User: What surface does this antibody Fv cover on its target, a DUF4406 domain-containing protein from Peptoniphilus?

Target: MHKWIESELFNFILNYYEKTKKLPKVFLSGAITERITTYKKYFREAEQLFEEIGVEVYNPSEIDVKTPWDDAMEKTISELSSCDFMYILKNWENSKGVKIEIDKAKELNIPVFCQ

Starting Fv: VH: QVQLVQSGAEVKKPGSSVKVSCKASGGSINDFRLSWVRQAPGQGLEWMGWIIAIQGITNYAQKFQGRVIITADESSNTAYMELNSLKSEDTAVYYCAKSPESDDLFRLFVSTGAFDIWGQGTMVTVSS VL: DIVLTQTPLSLPVSLGDQASISCRSSQSLKPRRANRRRHWYLQKPGQSPKLLIYKVSNRASGVPDRFSGSGSGTDFTLKISRVEAEDLGVYFCSQREHPFSQTFGAGTKLELK

Modelled complex:
């Protein structure tokens, strides 16, 4: 377990709560594979962890896989602006969608944490 | 099984401070989240805050923010609660209580809020 | 913050009676969170509170099976199928909304009539 990464995420959540008295909202980001059940499972597992904390989750894996790529990206980028941080699932490095989302998060000054 | 043994009763004047200790045995204070809960005479339970000693992270209930300091000393396996600027309304039994042990930092942070082991309580009386 | 409303505040019983204590939260939680964050404690006279039921329905170690817990929506309930003398005391419900908050109900005194 990467204690350093978990400590940064938990400190962010704690500091956010101390400042606002609200829990932050997370945008989940990750590669969507050709295996429909595999990618939804990983997003769902991460969603459950954040729900245990009480952090509100935007889970883009619920977008229909048949949705045209440009339409899916427009929707996810729009939802990102309503989130307080991004959490990137493992094995994302070859995903165009994740890279676009990282660039948008930088533009919006939204903190990014990796699994 | 972990046991929590607290320091003895104290009588304090208004405006002073009290520091109550909670010594763990049968396990390390680094392996669980420890909370402080008080109970005024004839009243219910009131959560004050917690510490995750291994990370040095504390959180305090809003009512006590600025007056309470929760600390831990790993070498003595002891947690402390200090309450400042005491008033007569602070007369209560003060309990330390632990959440279930874990070596997983995520589980320590999330905690279900169950307190599976409680100290015996420390009566603090604030009178003029 | 939230309020936990316990009912009744006093519950006089005879030994052998069935007893039921309710706790209602002012905050609605999703079922998964509700099931993981709602607990019951028993405080006998002169003693510290002791965990009785955790995560709505799980008995703590050493707790007899005459104790059961259930819950739905904003409400959760503790039942005792047959009250014994050792069950007398004050019962507290609790809820943890998130890692930075903990709330207790006001307590229900279970006592002999």
């Amino acid at each position: 377990m990467h204690k350093w990464i978990e400590s940064e995420l938990f400190n962010f959540i704690l500091n956010y709560y101390e400042k606002t008295k609200k829990l932050p909202k997370v945008f989940l980001s990750g590669a969507i594979t050709e295996r429909i059940t595999t990618y939804k499972k990983y997003f769902r597992e991460a969603e459950q962890l954040f729900e245990e904390i009480g952090v509100e989750v935007y889970n883009p894996s619920e977008i229909d896989v048949k949705t045209p790529w440009d339409d899916a990206m427009e929707k996810t980028i729009s939802e990102l602006s309503s989130c307080d941080f991004m959490y990137i699932l493992k094995n994302w490095e070859n995903s165009k969608g994740v890279k676009i989302e990282i660039d948008k998060a930088k533009e919006l000054n939204i903190p990014v944490f990796c699994q | 099984q972990v046991q929590l043994v607290q320091s003895g009763a104290e009588v304090k004047k208004p405006g002073s401070s009290v520091k109550v200790s909670c010594k763990a045995s049968g396990g390390s204070i680094n392996d669980f989240r420890l909370s402080w809960v008080r109970q005024a005479p004839g009243q219910g339970l009131e959560w004050m805050g917690w510490i995750i000693a291994i990370q040095g992270i504390t959180n305090y209930a809003q009512k006590f923010q600025g007056r309470v300091i929760i600390t831990a000393d790993e070498s003595s396996n002891t947690a402390y609660m200090e309450l400042n600027s005491l008033k007569s309304e602070d007369t209560a039994v003060y309990y330390c209580a632990k959440s279930p042990e874990s070596d997983d930092l995520f589980r320590l942070f999330v905690s279900t809020g169950a307190f599976d082991i409680w100290g015996q309580g420390t009566m603090v009386t604030v009178s003029s | 913050d939230i309020v936990l409303t316990q009912t009744p505040l006093s519950l006089p019983v005879s030994l052998g009676d069935q007893a039921s204590i309710s706790c209602r939260s002012s905050q609605s939680l999703k079922p998964r969170r509700a099931n993981r964050r709602r607990h019951w404690y028993l405080q006998k006279p002169g003693q510290s509170p002791k965990l009785l039921i955790y995560k709505v329905s799980n008995r703590a170690s050493g707790v007899p099976d005459r104790f059961s817990g259930s819950g739905s929506g904003t409400d959760f309930t503790l039942k005792i199928s047959r009250v014994e003398a050792e069950d007398l005391g004050v019962y507290f419900c609790s809820q943890r909304e998130h890692p930075f908050s903990q709330t207790f109900g006001a307590g229900t005194k279970l006592e002999l009539k």

Model: The modelled site is a mostly helical patch, formed by the target's N-terminal stretch and a segment farther along, with adjoining loops. The starting Fv has no reliable placement on it. All structures and outcomes here are predictions from a model, untested by experiment.

HC and LC mark the binder's heavy and light chains, each numbered sequentially; unlabelled residues are the target's.

User: What do HC F106W and LC R33K do in the first round?

Model: Neither original residue has contacts that can be trusted. The mutant is predicted to bind better and becomes the running best. HC Trp106, in CDR-H3, nestles among target Leu9, Phe10, Leu49, Phe50 and Ile53, while HC's partner chain gets no lasting contact from LC Lys33 in CDR-L1. The larger ring probably fills this hydrophobic patch, though the two mutations are not separated.

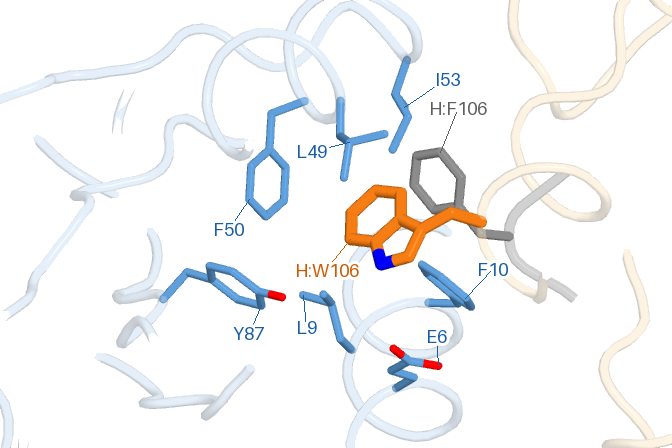
HC F106W beside target Leu9, Phe10, Leu49, Phe50 and Ile53, with the old side chain gray, the new one orange and target residues blue. These views use one predicted model apiece and draw its polar contacts as dashes; the text follows the consensus of the predictions, so the two can differ.

User: What about HC W106T with LC F100Y?

Model: HC Trp106 occupies that patch, and LC Phe100 in CDR-L3 rests on Ile13, Leu14 and Ile53. Predicted binding is greatly reduced, and the Fv no longer docks convincingly. Threonine may leave a hollow, and tyrosine may push a hydroxyl into nonpolar surroundings.

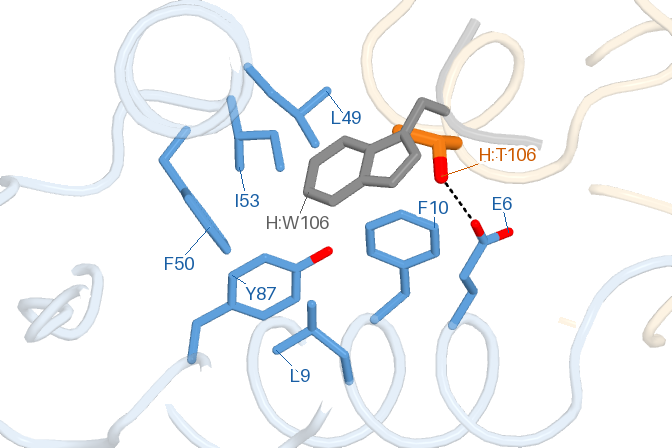
HC W106T with target Leu9, Phe10, Leu49, Phe50 and Ile53.

User: And LC H98N alone?

Model: This CDR-L3 histidine lies against Tyr17 and Leu23. The variant is expected to be a weaker binder. Its placement becomes uncertain, suggesting that a small amide cannot replace the ring's packing.

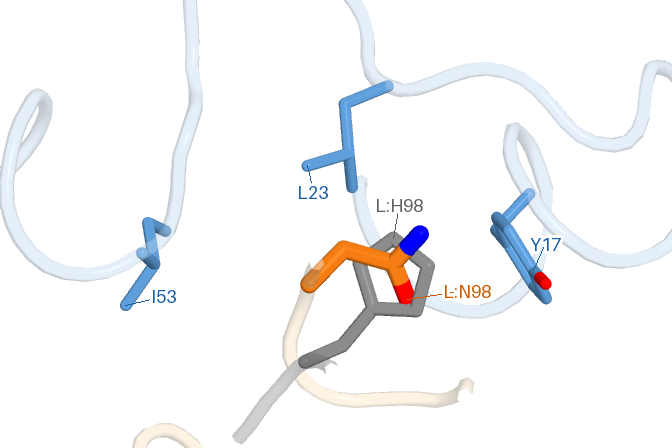
LC H98N with target Tyr17, Leu23 and Ile53.

User: How do HC F109V and LC F100I fare?

Model: HC Phe109 in CDR-H3 touches Phe10 and shares Leu14 and Ile53 with LC Phe100. The pair brings a large predicted loss, with no dependable pose. Both replacements remain hydrophobic, so the reach or flat shape of at least one ring probably matters.

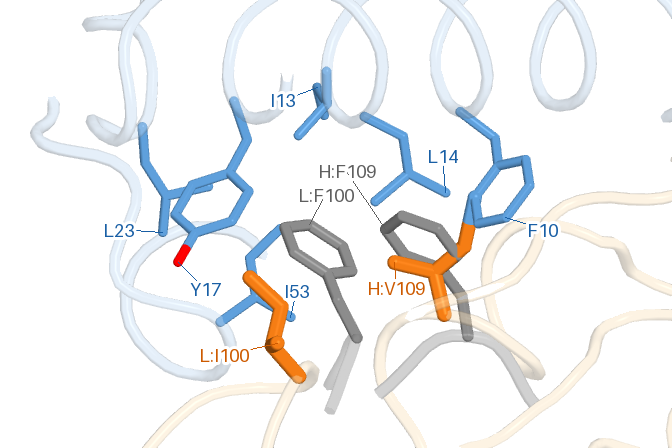
HC F109V and LC F100I with target Phe10, Ile13, Leu14 and Ile53.

User: What happens with HC F109L and LC R96H?

Model: HC Phe109 sits on Phe10, Leu14 and Ile53, whereas LC Arg96 in CDR-L3 only grazes Glu52. This design is predicted to bind far worse and has no settled position. The phenylalanine's closer involvement makes its removal the likelier cause.

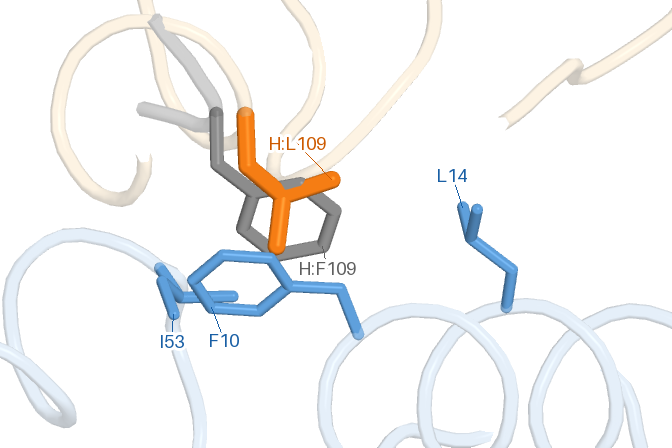
HC F109L, laid onto the earlier design's pose, with target Phe10, Leu14 and Ile53.

User: And HC F109L with LC R96Y?

Model: The same hydrophobic contacts and glancing touch on Glu52 are at stake. Predicted binding is again sharply reduced, without a credible pose. Leucine may be a poor substitute for the ring, but both rounds also remove LC Arg96, so the blame cannot be assigned.

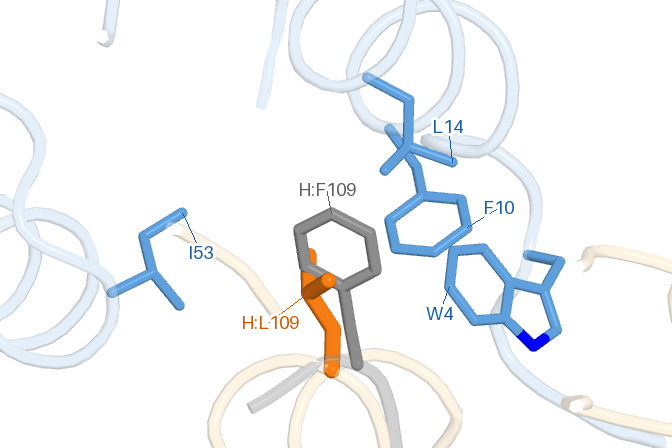
HC F109L with target Trp4, Phe10, Leu14 and Ile53.

User: What does HC Q55D do?

Model: HC Gln55 in CDR-H2 leans on Ser7. The mutant is predicted to bind more tightly and becomes the running best. Aspartate keeps that contact and adds a hydrogen bond to Ser7, probably because its short side chain places an acceptor near the hydroxyl.

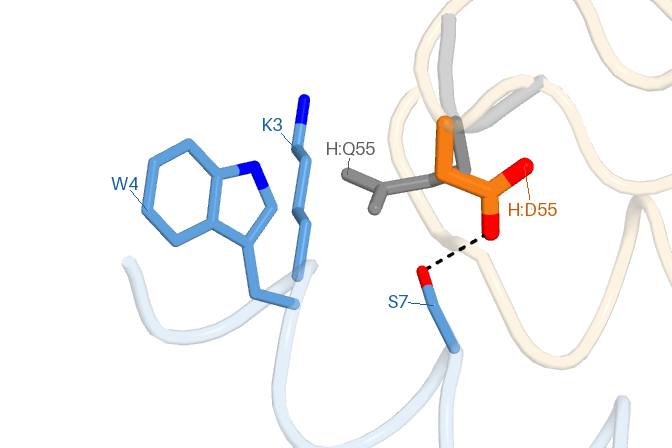
HC Q55D with target Lys3, Trp4 and Ser7.

User: How about HC D55N with LC K33R?

Model: HC Asp55 touches and hydrogen-bonds to Ser7; LC Lys33 has no regular partner. The result is a predicted loss. Asparagine retains the bond but not the packing, and LC Arg33 merely brushes Glu51 and Gly54. Elsewhere, HC Ile57 reaches Asn11, and HC Asp104 comes near the similarly charged Glu6. Looser packing or that repulsion could be responsible.

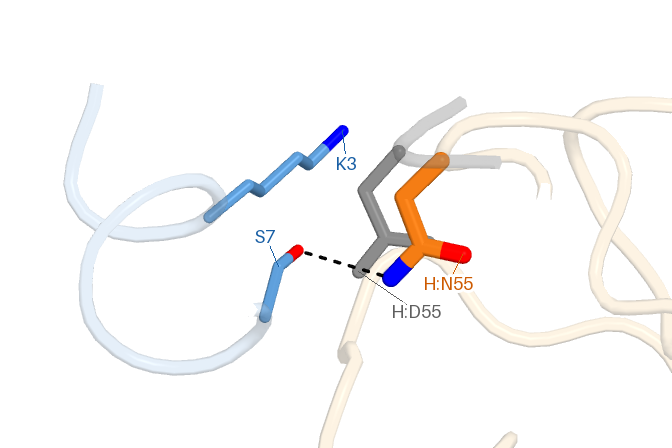
HC D55N with target Lys3 and Ser7.

User: What follows from HC N59D and HC L105F?

Model: HC Asn59 in CDR-H2 contacts Leu14, and HC Leu105 in CDR-H3 contacts Lys3, Glu6 and Phe10. This is expected to be a much weaker binder. HC Asp59 stays on Leu14, HC Phe105 meets Glu6, Ser7 and Phe10, and HC Ile57 adds Asn11. The contacts hardly explain so large a drop, though a charge beside leucine or the ring's bulk could be costly.

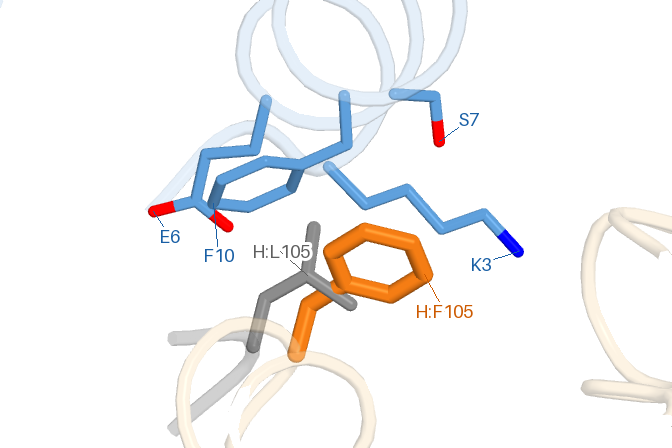
HC L105F with target Lys3, Glu6, Ser7 and Phe10.

User: And HC L105F with HC F109Y?

Model: HC Leu105 spans Lys3, Glu6 and Phe10, while HC Phe109 covers Phe10, Leu14 and Ile53. The variant is predicted to bind far more weakly. HC Phe105 shifts to Trp4, Glu6 and Ser7, and HC Tyr109 keeps only Phe10. HC Trp106 loses Ile53, and HC Ile57 trades Ser7 and Phe10 for Asn11, although HC Val110 gains Phe10. The added bulk and hydroxyl may together unsettle the hydrophobic core.

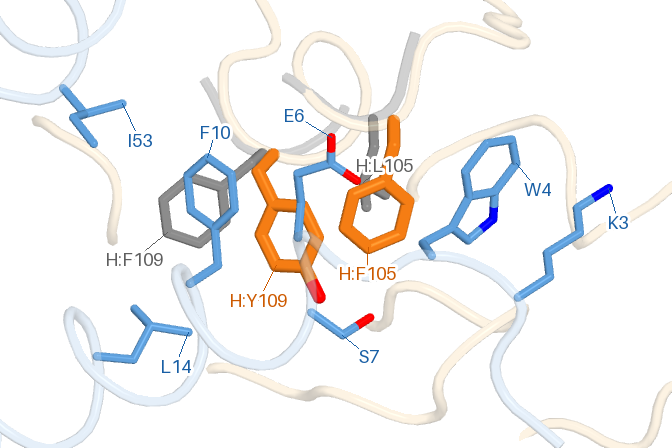
HC L105F and HC F109Y with target Trp4, Glu6, Ser7, Phe10, Leu14 and Ile53.

User: What about HC L105V with LC P99I?

Model: HC Leu105 has those same neighbours, and LC Pro99 in CDR-L3 rests against Tyr17. Predicted binding is reduced. HC Val105 touches Trp4 and Phe10, and LC Ile99 still meets Tyr17. Losing the Glu6 contact, or proline's constraint on the LC loop, might account for it.

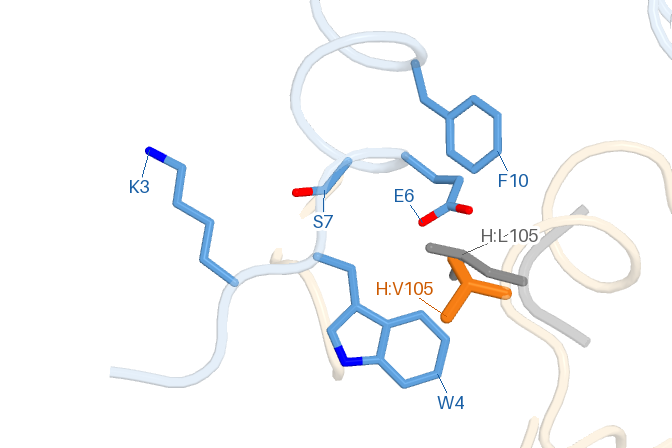
HC L105V with target Lys3, Trp4, Glu6 and Phe10.

User: How do HC I57L and HC L105P compare?

Model: HC Ile57 in CDR-H2 lies on Ser7 and Phe10, and HC Leu105 on Lys3, Glu6 and Phe10. This round gives a predicted gain, and both mutations join the running best. HC Leu57 covers Phe10, Asn11 and Leu14, while HC Pro105 meets Trp4, Glu6 and Phe10. HC Ile52 and HC Ile54 also close around Trp4, whose backbone now hydrogen-bonds to HC Asp55. Together, the mutations seem to seat both loops around this tryptophan.

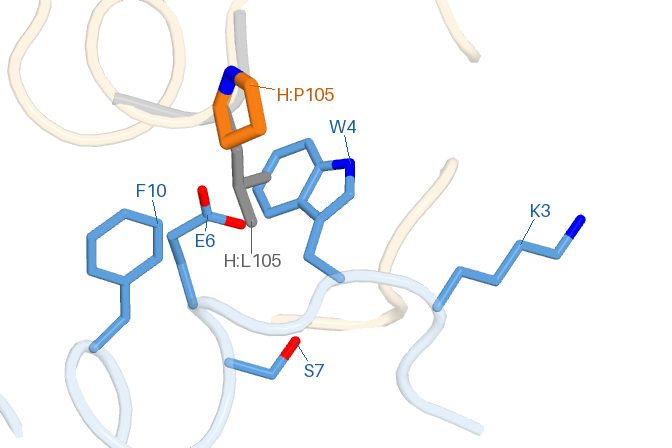
HC L105P with target Lys3, Trp4, Glu6 and Phe10.

User: What do HC I54Y and HC V110M change?

Model: HC Ile54 in CDR-H2 touches Trp4, and HC Val110 in CDR-H3 touches Glu52 and Ile53. Predicted binding is essentially unchanged, so the running best stays. HC Tyr54 lies along His2, Lys3 and Trp4, with a backbone-to-backbone hydrogen bond to His2. HC Met110 adds Leu49, and HC Glu74 bonds to His2. However, the hydrogen bonds from HC Asp55 to Trp4 and HC Gln62 to Lys21 disappear, perhaps cancelling the gains.

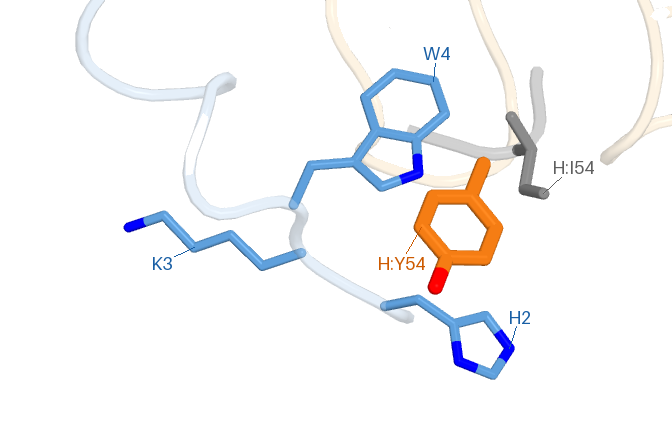
HC I54Y with target His2, Lys3 and Trp4.

User: And HC T58V with HC V110A?

Model: HC Thr58 in CDR-H2 skims Leu14, and HC Val110 sits on Glu52 and Ile53. Predicted binding is improved, making this the running best. Both new residues keep those contacts. Elsewhere, HC Ile54 reaches His2, HC Asp55 gains a backbone hydrogen bond with Lys3, and LC Arg32 forms a salt bridge with Glu51, while LC Pro99 leaves Tyr17 and LC Phe100 leaves Ile53. The smaller alanine may let the Fv resettle, but either mutation could contribute.

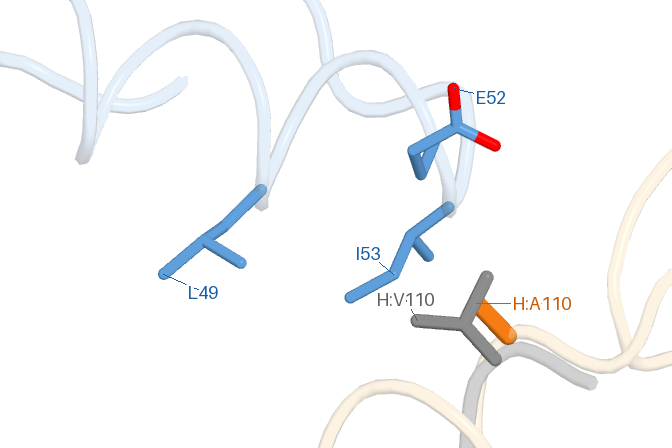
HC V110A with target Leu49, Glu52 and Ile53.

User: What happens with HC I52K and HC L57S?

Model: In CDR-H2, HC Ile52 presses on Trp4, and HC Leu57 on Asn11 and Leu14. The mutant is predicted to bind much worse and cannot be placed reliably. A charge beside Trp4 and a small polar group beside Leu14 would plausibly undo the nonpolar packing.

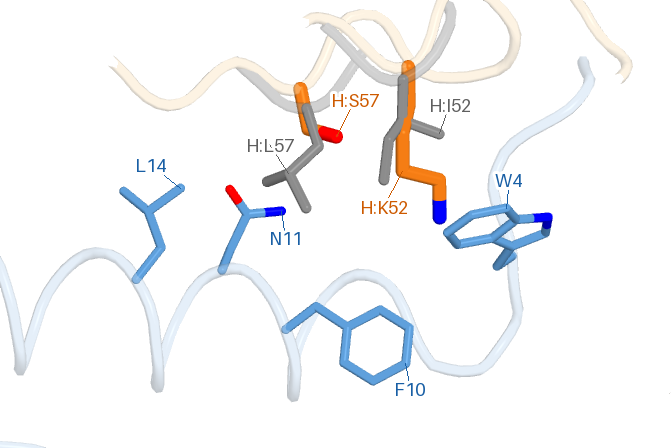
HC I52K and HC L57S, laid onto the earlier design's pose, with target Trp4, Phe10, Asn11 and Leu14.

User: Which design is best overall?

Model: The one carrying HC Q55D, I57L, T58V, L105P, F106W and V110A, plus LC R33K. It is predicted to bind far better than the start, with a confidently modelled interface.

Its sequence: VH: QVQLVQSGAEVKKPGSSVKVSCKASGGSINDFRLSWVRQAPGQGLEWMGWIIAIDGLVNYAQKFQGRVIITADESSNTAYMELNSLKSEDTAVYYCAKSPESDDPWRLFASTGAFDIWGQGTMVTVSS VL: DIVLTQTPLSLPVSLGDQASISCRSSQSLKPRKANRRRHWYLQKPGQSPKLLIYKVSNRASGVPDRFSGSGSGTDFTLKISRVEAEDLGVYFCSQREHPFSQTFGAGTKLELK

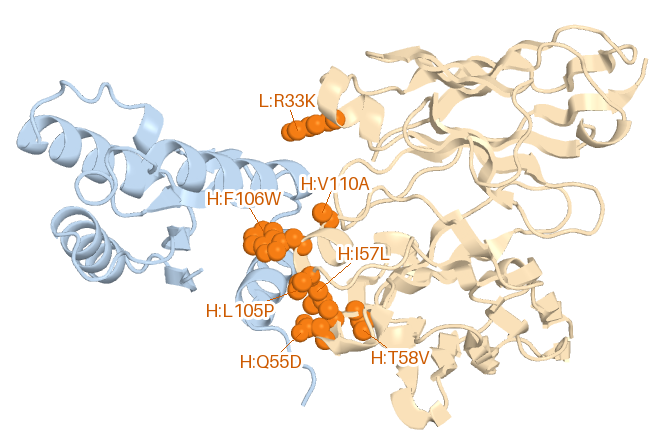
The whole final complex, with the target pale blue, the binder pale orange and side chains that differ from the start as orange spheres.

User: What does this target want from a binder?

Model: The predictions favor rings over its hydrophobic centre: HC Trp106 among Leu9, Phe10, Leu49, Phe50 and Ile53, HC Phe109 on Phe10, Ile13 and Ile53, and LC His98 and LC Phe100 around Tyr17 and Leu23. Nonpolar HC Ile52, HC Ile54, HC Pro105 and HC Leu108 surround Trp4, HC Leu57 covers Leu14, and alanine suffices at HC 110.

At the rim they favor polar partners: HC Asp55 for Ser7 and the nearby backbone, framework HC Gln62 for Lys21, and LC Arg32, LC Arg36 and LC Arg37 for Glu51 and Glu52.

They disfavor shrinking the central rings, placing polar or charged groups against hydrophobic residues, and phenylalanine at HC 105, although most of that evidence comes from paired mutations.